The starting design was a nanobody that sat with its CDR3 loop in a largely hydrophobic pocket of its target, a peptidylprolyl isomerase, while CDR1, CDR2 and one framework residue met the surrounding surface.

Target sequence: MGVEVETISPGDGRTFPKKGQTCVVHYTGMLQNGKKFDSSRDRNKPFRFKTGRQEVIKGFEEGTAQMSLGQRAKLTCTPDVAYGATGHPGVIPPNATLIFDVELLRLE

Starting nanobody: QLQLVESGGGLVQAGGSMRLSCAASGSVEYYVVGWHRQAPGKQRELVAAIYLENIYYDDSVKGRFTISRDNTKNTVYLQMNSLKVEDTAVYYCAREHIVLPSDKYWGQGTQVTVSS

This is the structural model for those sequences.
């Protein structure tokens, strides 16, 4: 089990991403100590990815698939659904748990 | 499609210096941009990377190589000083999105040859 989803603000509770749909989100990614490593909000541009296609890191995909339209949630991704023992040098340490604050804005 | 073009490679004497450039056809801000190298018969290895305010160097080049970025020119540089014969390799630039691994692009590479 690699991703835990905690609701920050509820969504509609009925419209969930299906494989092949494009998720349009805002997110902020943080290390467990609270250090931000990435944010679509800083770019002032929603982030888009097609779910079910392994385009994004696994925890992000699996976590957003559990969110309903309009929901904002905290995703806690253990290393096995993120960057594992390797990490991403200079950005993500080895064996890091990642925290994402994600808002599911639209499904297309 | 995003294109990355490396330049600045060539032949240099050991102890010398060289500066590589990676010109991108799109933004390099908010992306991880890394310099990788591949010597003959070896695996490609990450040498240095820059992402926002974070910089990484492999131990083999720390103190000798400096990575920098110019967001207005969409260009990332690698300044290589005190070059050693073991630095001889093809150097590749890569740009990747930290949470979207499928959004990763490679340049064609530039040869660096360090002669003794």
């Amino acid at each position: 089990m690699g991703v835990e989803v905690e609701t920050i603000s509820p969504g509609d509770g009925r419209t969930f991403p299906k494989k092949g749909q494009t998720c349009v989100v805002h997110y902020t990614g943080m290390l467990q100590n609270g250090k931000k490593f990435d944010s679509s909000r800083d770019r002032n541009k929603p982030f888009r990815f097609k779910t079910g296609r392994q385009e994004v890191i696994k925890g992000f995909e699996e976590g957003t698939a559990q969110m309903s339209l309009g929901q904002r949630a905290k995703l806690t991704c253990t290393p096995d659904v993120a960057y594992g023992a390797t990490g991403h040098p200079g950005v993500i340490p080895p064996n890091a748990t990642l925290i994402f604050d994600v808002e599911l804005l639209r499904l297309e | 499609q995003l294109q990355l073009v490396e330049s600045g490679g060539g032949l240099v004497q050991a102890g010398g210096s060289m500066r590589l450039s990676c010109a991108a056809s799109g933004s390099v801000e908010y992306y991880v941009v890394g310099w990788h190298r591949q010597a003959p018969g070896k695996q490609r290895e990450l040498v240095a990377a820059i992402y926002l305010e974070n910089i990484y160097y492999d131990d083999s080049v720390k103190g000798r190589f400096t990575i920098s970025r110019d967001n207005t020119k969409n260009t990332v540089y690698l300044q290589m000083n005190s070059l050693k014969v073991e630095d001889t390799a093809v150097y590749y630039c890569a740009r990747e999105h930290i949470v979207l691994p499928s959004d990763k692009y490679w340049g064609q590479g530039t040869q660096v040859t360090v002669s003794s």

Binder residues 97 to 102 formed the core of the interface, with Ile98 and Val99 lying among the target's aromatic side chains. Numbering is sequential along each chain and follows no antibody scheme. Every structure and binding outcome here came from computation, not from experiment.

## Step 1: Leu52Phe

Leu52 in CDR2 only grazed target Phe37. Replacing it with phenylalanine was predicted to impair binding. The ring added no real contact, and binder Ser102 lost its backbone hydrogen bond to target Glu55, though that distant change may not explain the result.

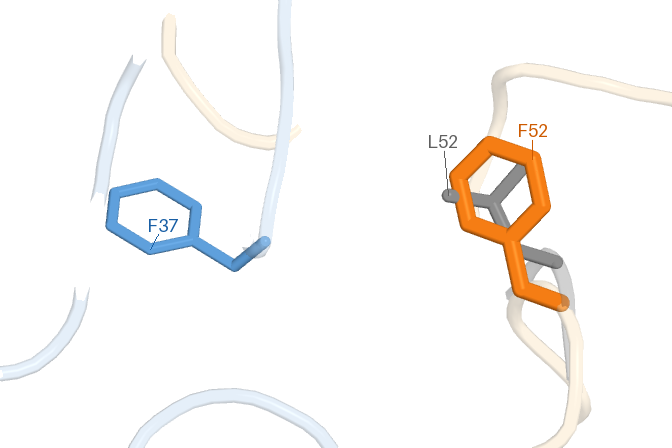
Leu52Phe beside target Phe37, with the old side chain gray, the new one orange and target residues blue. Each close-up shows one of several predicted models, with close polar atoms joined by dashes; only those that persist from model to model count as bonds in the text.

## Step 2: Tyr30Asn

In CDR1, Tyr30 rested against target Arg43. With asparagine there, computed binding went down. The contact persisted, but a small amide probably covers arginine less well than an aromatic ring does.

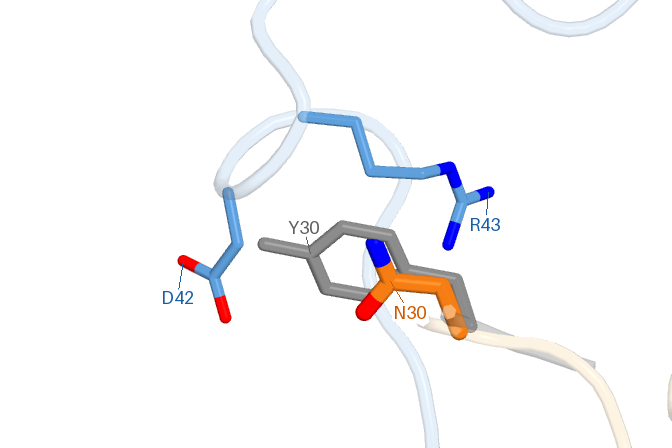
Tyr30Asn near target Asp42 and Arg43.

## Step 3: Tyr51Lys

Tyr51 in CDR2 touched target Phe37 and Val91 and hydrogen-bonded to Asp38 and the Phe37 backbone. The lysine variant scored above the start and became the current lead. Lys51 kept the bond to Phe37 and the Val91 contact while forming a salt bridge with Asp38. That charge pairing likely helped, even though binder Ser102 lost its backbone bond.

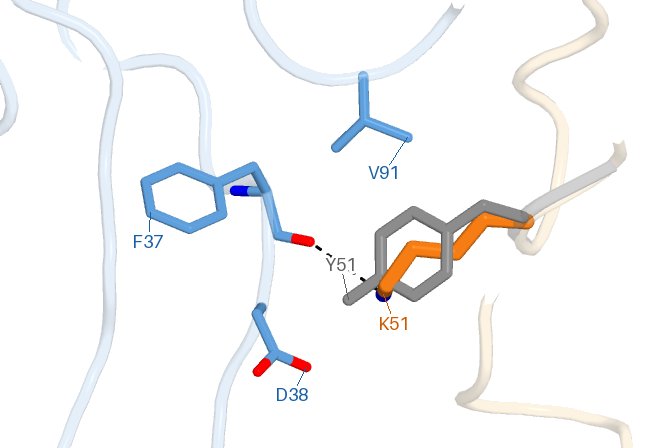
Tyr51Lys with target Phe37, Asp38 and Val91.

## Step 4: Tyr56Asp

Tyr56 in CDR2 lay against target Pro89. Aspartate was computed to be strongly unfavorable. It touched Pro89 and Gly90, but a carboxylate is costly to strip of water and presumably made a poor substitute for a ring against proline.

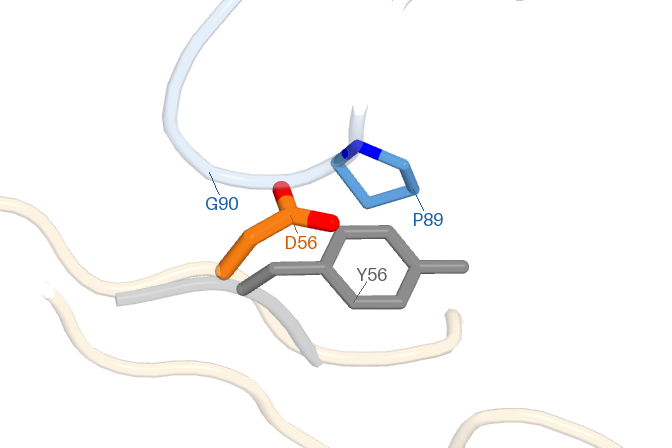
Tyr56Asp beside target Pro89 and Gly90.

## Step 5: His97Phe

In the current lead, His97 of CDR3 contacted target Phe47 and hydrogen-bonded to Tyr27 and Arg43. Phenylalanine sent computed binding sharply down. The complex could not be modelled reliably, so the loss of histidine's polar bonds is only a possible explanation.

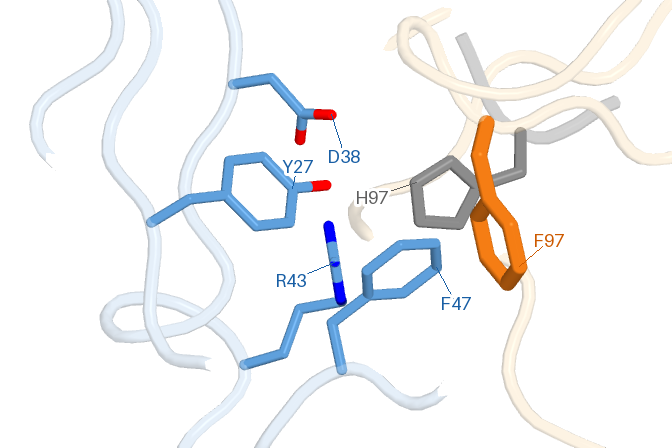
His97Phe with target Tyr27, Asp38, Arg43 and Phe47.

## Step 6: Pro101Leu

Pro101 in CDR3 touched target Val56. Leucine was predicted to improve binding and was carried forward. It contacted target Glu55, Val56 and Ile57 and made a backbone hydrogen bond with Glu55. Proline lacks an amide hydrogen, so supplying one may have allowed the two backbones to pair.

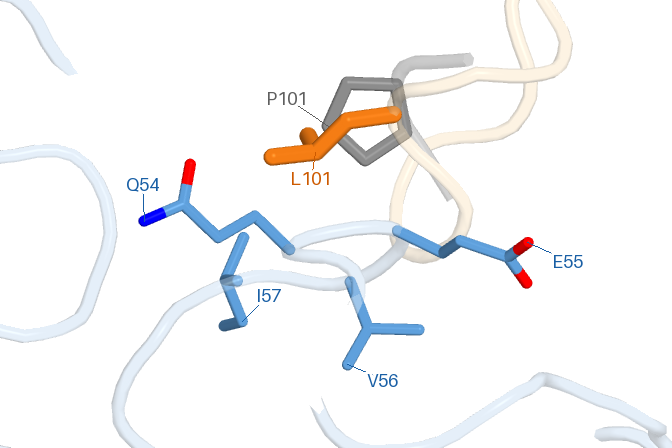
Pro101Leu along target residues Gln54 to Ile57.

## Step 7: Tyr30Asn, Ala49Thr, Leu100Tyr

Binder Tyr30 met target Arg43, Ala49 in CDR2 brushed target Pro89, and Leu100 in CDR3 lay against target Phe47 and Glu55. The triple mutant scored far below the current lead. Asn30 and Tyr100 kept the same partners, and Thr49 bonded to the Pro89 backbone. Tyr30Asn had been unfavorable alone, but its share here could not be separated.

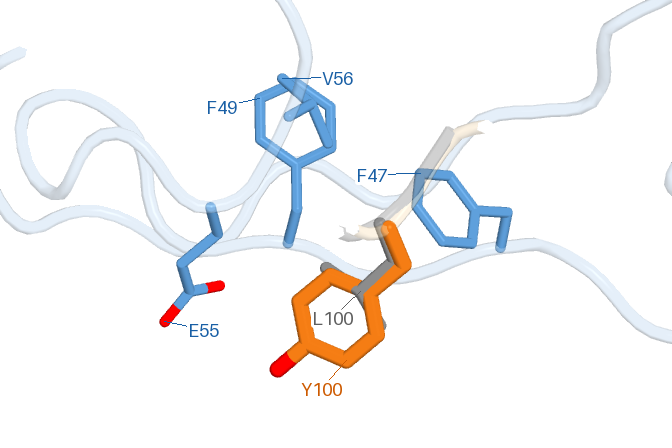
Leu100Tyr with target Phe47, Phe49, Glu55 and Val56.

## Step 8: Val99Ile, Leu101Ile, Ser102Thr

Within CDR3, Val99 sat among target Tyr27, Phe47, Val56 and Phe60, Leu101 ran along target Glu55 to Ile57, and Ser102 scarcely reached Glu55. Computed binding went up, making this the current lead.

Ile99 traded Val56 for target Phe100 and gained a backbone bond with Ile57. Ile101 kept its backbone bond but packed only against Val56, while Thr102 touched Glu55 and bonded to its backbone. Fuller backbone pairing may have helped, though no single mutation can take the credit.

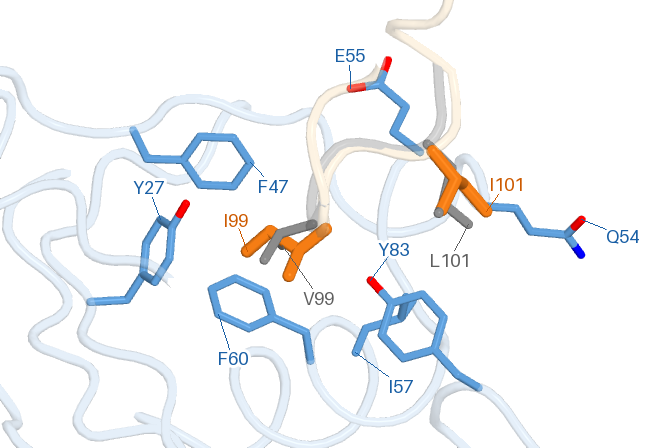
Val99Ile and Leu101Ile with target Tyr27, Phe47, Glu55, Ile57 and Phe60.

## Step 9: Ile101Pro

Binder Ile101 touched target Val56 and paired with the Glu55 backbone. Restoring proline was computed to be unfavorable. The Val56 contact survived, but binder residues 101 and 102 both lost their bonds to Glu55, supporting the idea that this position needs an amide hydrogen.

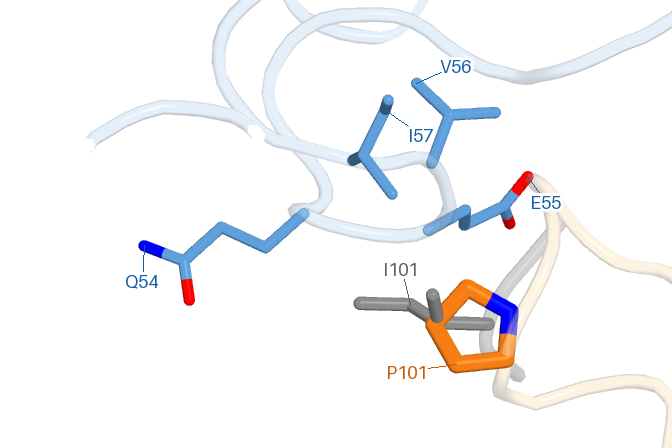
Ile101Pro along target residues Gln54 to Ile57.

## Step 10: Leu100Arg

Binder Leu100 contacted target Phe47 and Glu55. Arginine left computed binding about level and was not kept. It retained both contacts, adding a salt bridge with Glu55 and a bond to the target's Arg48 backbone. The cost of desolvating and ordering arginine may have offset these gains.

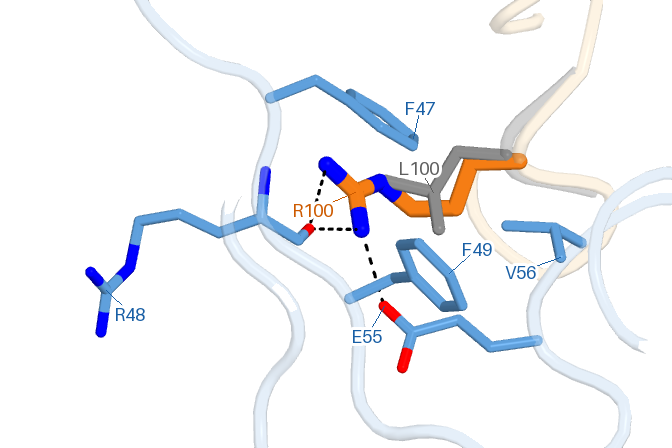
Leu100Arg with target Phe47, Arg48 and Glu55.

## Step 11: Asn54Gln, Ile99Trp, Leu100Phe

Asn54 in CDR2 skimmed target Lys35 and Gly90, binder Ile99 occupied the aromatic pocket, and Leu100 met target Phe47 and Glu55. Together the mutations were predicted to impair binding severely. Gln54 stayed peripheral and Phe100 kept the same partners. Trp99 reached more of the pocket, but binder Ile98 stopped packing against target Tyr83, which suggests crowding.

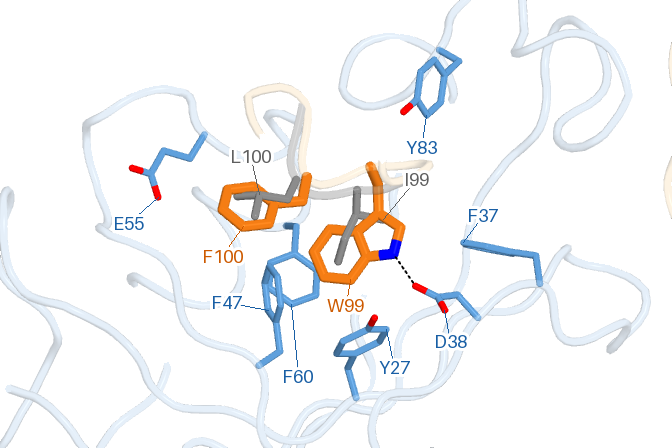
Ile99Trp and Leu100Phe with target Tyr27, Phe47, Glu55 and Tyr83.

## Step 12: Ile98Leu

Binder Ile98 nestled among target Phe37, Asp38, Tyr83, His88, Val91 and Ile92. Leucine scored about even with the current lead, which stayed in place. It packed only against Phe37, His88 and Val91 but kept the backbone's bond to Tyr83, which apparently sufficed.

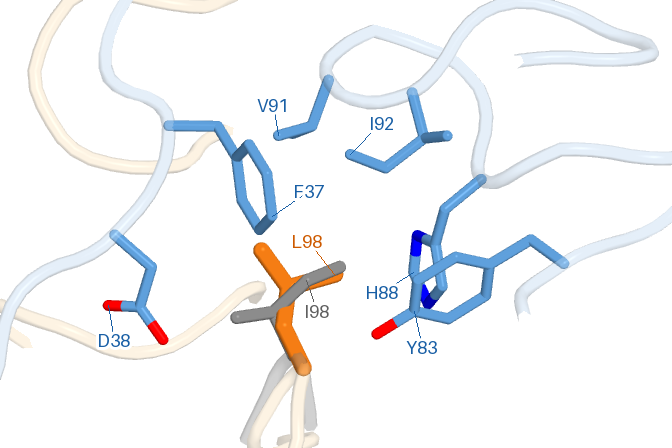
Ile98Leu among target Phe37, Tyr83, His88 and Val91.

## Step 13: Lys51Tyr, Ile98Leu, Ile99Val

Binder Lys51 paired with target Asp38, while Ile98 and Ile99 filled the pocket. Computed binding was essentially unchanged, and the mutations were not adopted. Tyr51 replaced the salt bridge with a hydrogen bond, and Leu98 and Val99 kept their backbone bonds. The contacts do not explain why lysine's earlier advantage failed to show in this combination.

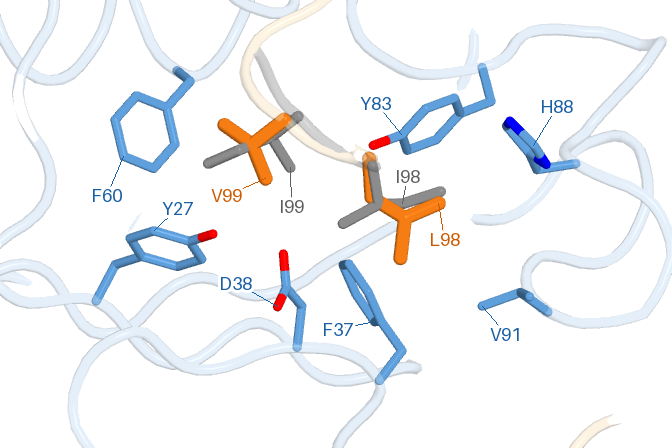
Ile99Val and Ile98Leu with target Tyr27, Phe37, Phe60 and Tyr83.

## Step 14: Ile99Trp

Binder Ile99 touched target Tyr27, Phe47, Phe60 and Phe100. Tryptophan alone scored far below the current lead. It added contacts, including hydrogen bonds to target Asp38 and Tyr83, yet binder Ile98 again lost its packing against Tyr83. The bulky indole probably made its contacts at the expense of the loop's fit.

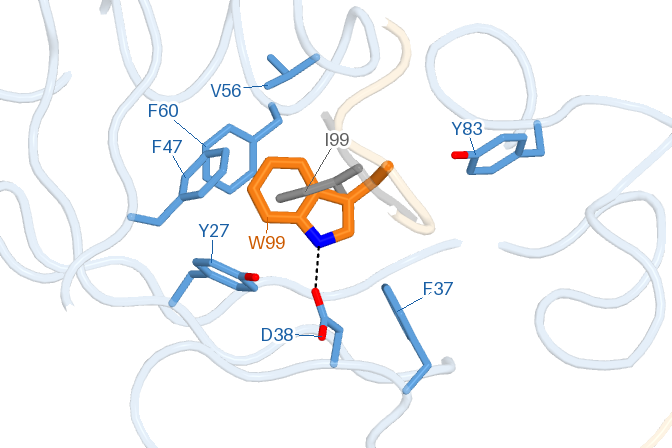
Ile99Trp among target Tyr27, Asp38, Phe47, Phe60 and Tyr83.

## Step 15: Tyr30Arg

Binder Tyr30 leaned on target Arg43. Arginine in its place was predicted to impair binding. The contact remained but now joined like charges, and, as with asparagine, the missing ring was a likely cost.

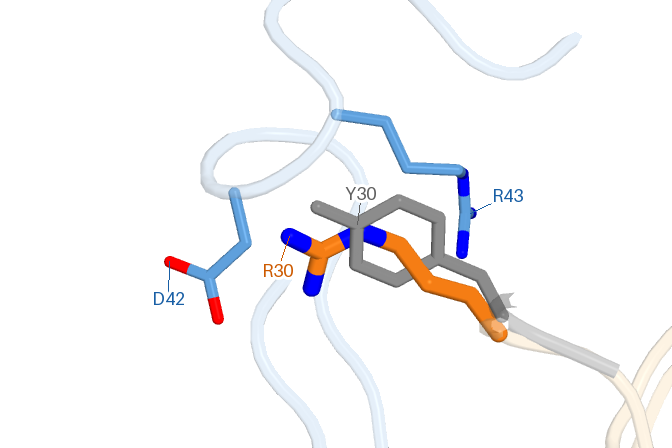
Tyr30Arg near target Asp42 and Arg43.

## Step 16: Ile101Leu

Binder Ile101 met target Val56 and the Glu55 backbone. Returning to leucine made little difference to computed binding, so isoleucine stayed. Leu101 kept the backbone bond and added packing against target Glu55 and Ile57, perhaps balancing the loss of binder Thr102's backbone bond.

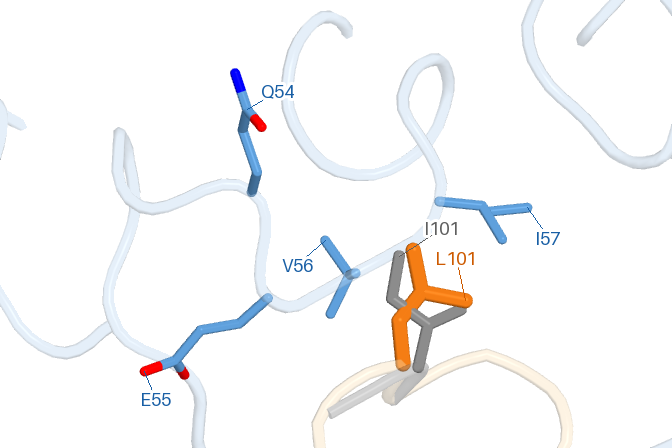
Ile101Leu along target residues Gln54 to Ile57.

## Step 17: Ala49Trp, Ile99Leu, Ile101Val

Binder Ala49 grazed target Pro89, Ile99 sat in the pocket bonded to target Ile57, and Ile101 met target Glu55 and Val56. The combination was computed to be highly unfavorable. Trp49 gained no contact, Val101 behaved like isoleucine, and Leu99 lost the Ile57 backbone bond. Either that loss or the bulk at position 49 could have contributed.

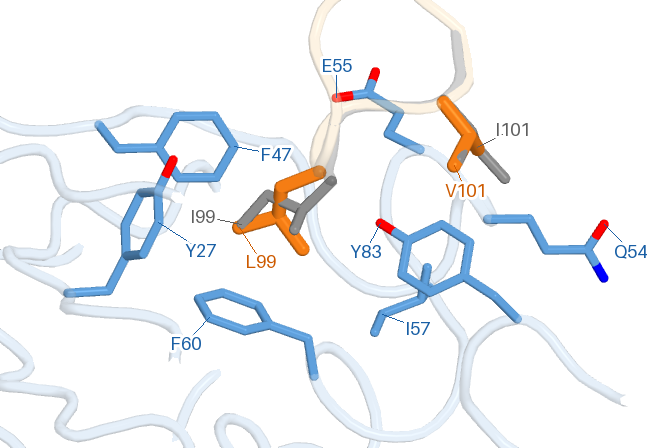
Ile99Leu and Ile101Val with target Tyr27, Phe47, Glu55 and Ile57.

## Step 18: Ala49Glu, Lys51Arg, Leu100Ala

Binder Ala49 lay near target Pro89, Lys51 bonded to target Phe37 and Asp38, and Leu100 covered target Phe47 and Glu55. Computed binding went down steeply. Glu49 found no stable partner, Arg51 lost both polar bonds despite its positive charge, and Ala100 retained only Phe47. Several losses probably added up.

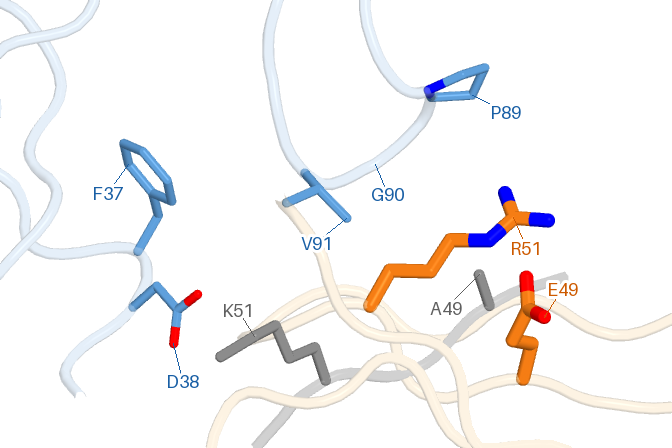
Lys51Arg and Ala49Glu with target Phe37, Asp38, Pro89, Gly90 and Val91.

## Step 19: Tyr30His, Val32Leu, Ile99Val

In CDR1, Tyr30 and Val32 touched target Arg43 and His88 respectively, while Ile99 held CDR3 in the pocket. This variant scored far below the current lead. His30 gained a bond to the target's Asp42 backbone, and Leu32 shifted to target Val91. Binder residues 99 and 102 lost their backbone bonds, and Lys51 approached the like charge of target Arg43, suggesting that the whole nanobody sat differently.

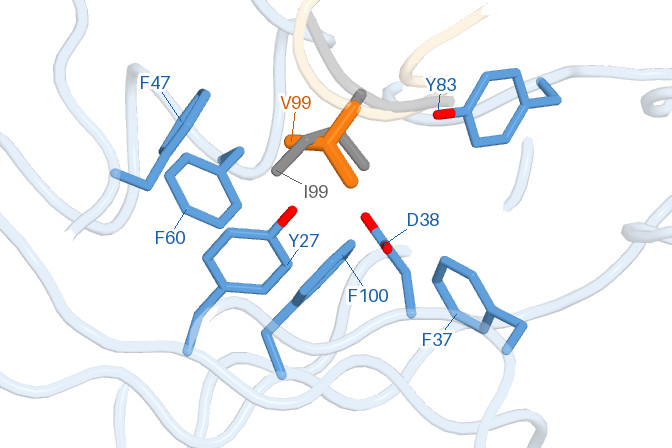
Ile99Val among target Tyr27, Phe47, Phe60 and Phe100.

## The final design

The best design came from step 8 and differed from the start by Tyr51Lys, Val99Ile, Pro101Ile and Ser102Thr. It scored far above the start, with a confidently predicted interface.

Final nanobody: QLQLVESGGGLVQAGGSMRLSCAASGSVEYYVVGWHRQAPGKQRELVAAIKLENIYYDDSVKGRFTISRDNTKNTVYLQMNSLKVEDTAVYYCAREHIILITDKYWGQGTQVTVSS

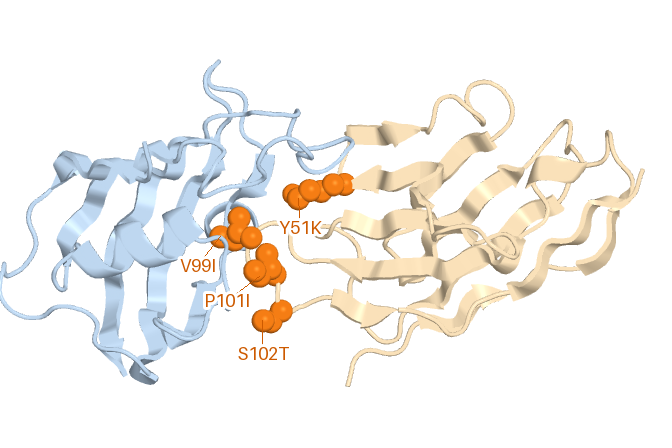
The final complex, with the target pale blue, the binder pale orange and side chains that differ from the start as orange spheres.

Against this target, the predictions favored medium-sized aliphatic side chains in the pocket: isoleucine or leucine at binder position 98, and isoleucine or possibly valine at 99. Position 100 accepted leucine or arginine, both long enough to span target Phe47 and Glu55. Isoleucine or leucine at 101 allowed backbone pairing with Glu55, which binder Thr102 extended in the final design. Around the pocket, the preferred binder residues were tyrosine at 30 and 56, against target Arg43 and Pro89, histidine at 97, and lysine at 51 facing target Asp38, although tyrosine served there in one combination.

The predictions argued against tryptophan at 99, proline at 101, phenylalanine at 52 or 97, aspartate at 56, and asparagine or arginine at 30. Larger residues at 49 appeared only in unfavorable combinations, so they remained suspect. Overall, a well-fitted loop with its backbone paired to the target seemed to matter more than added contacts.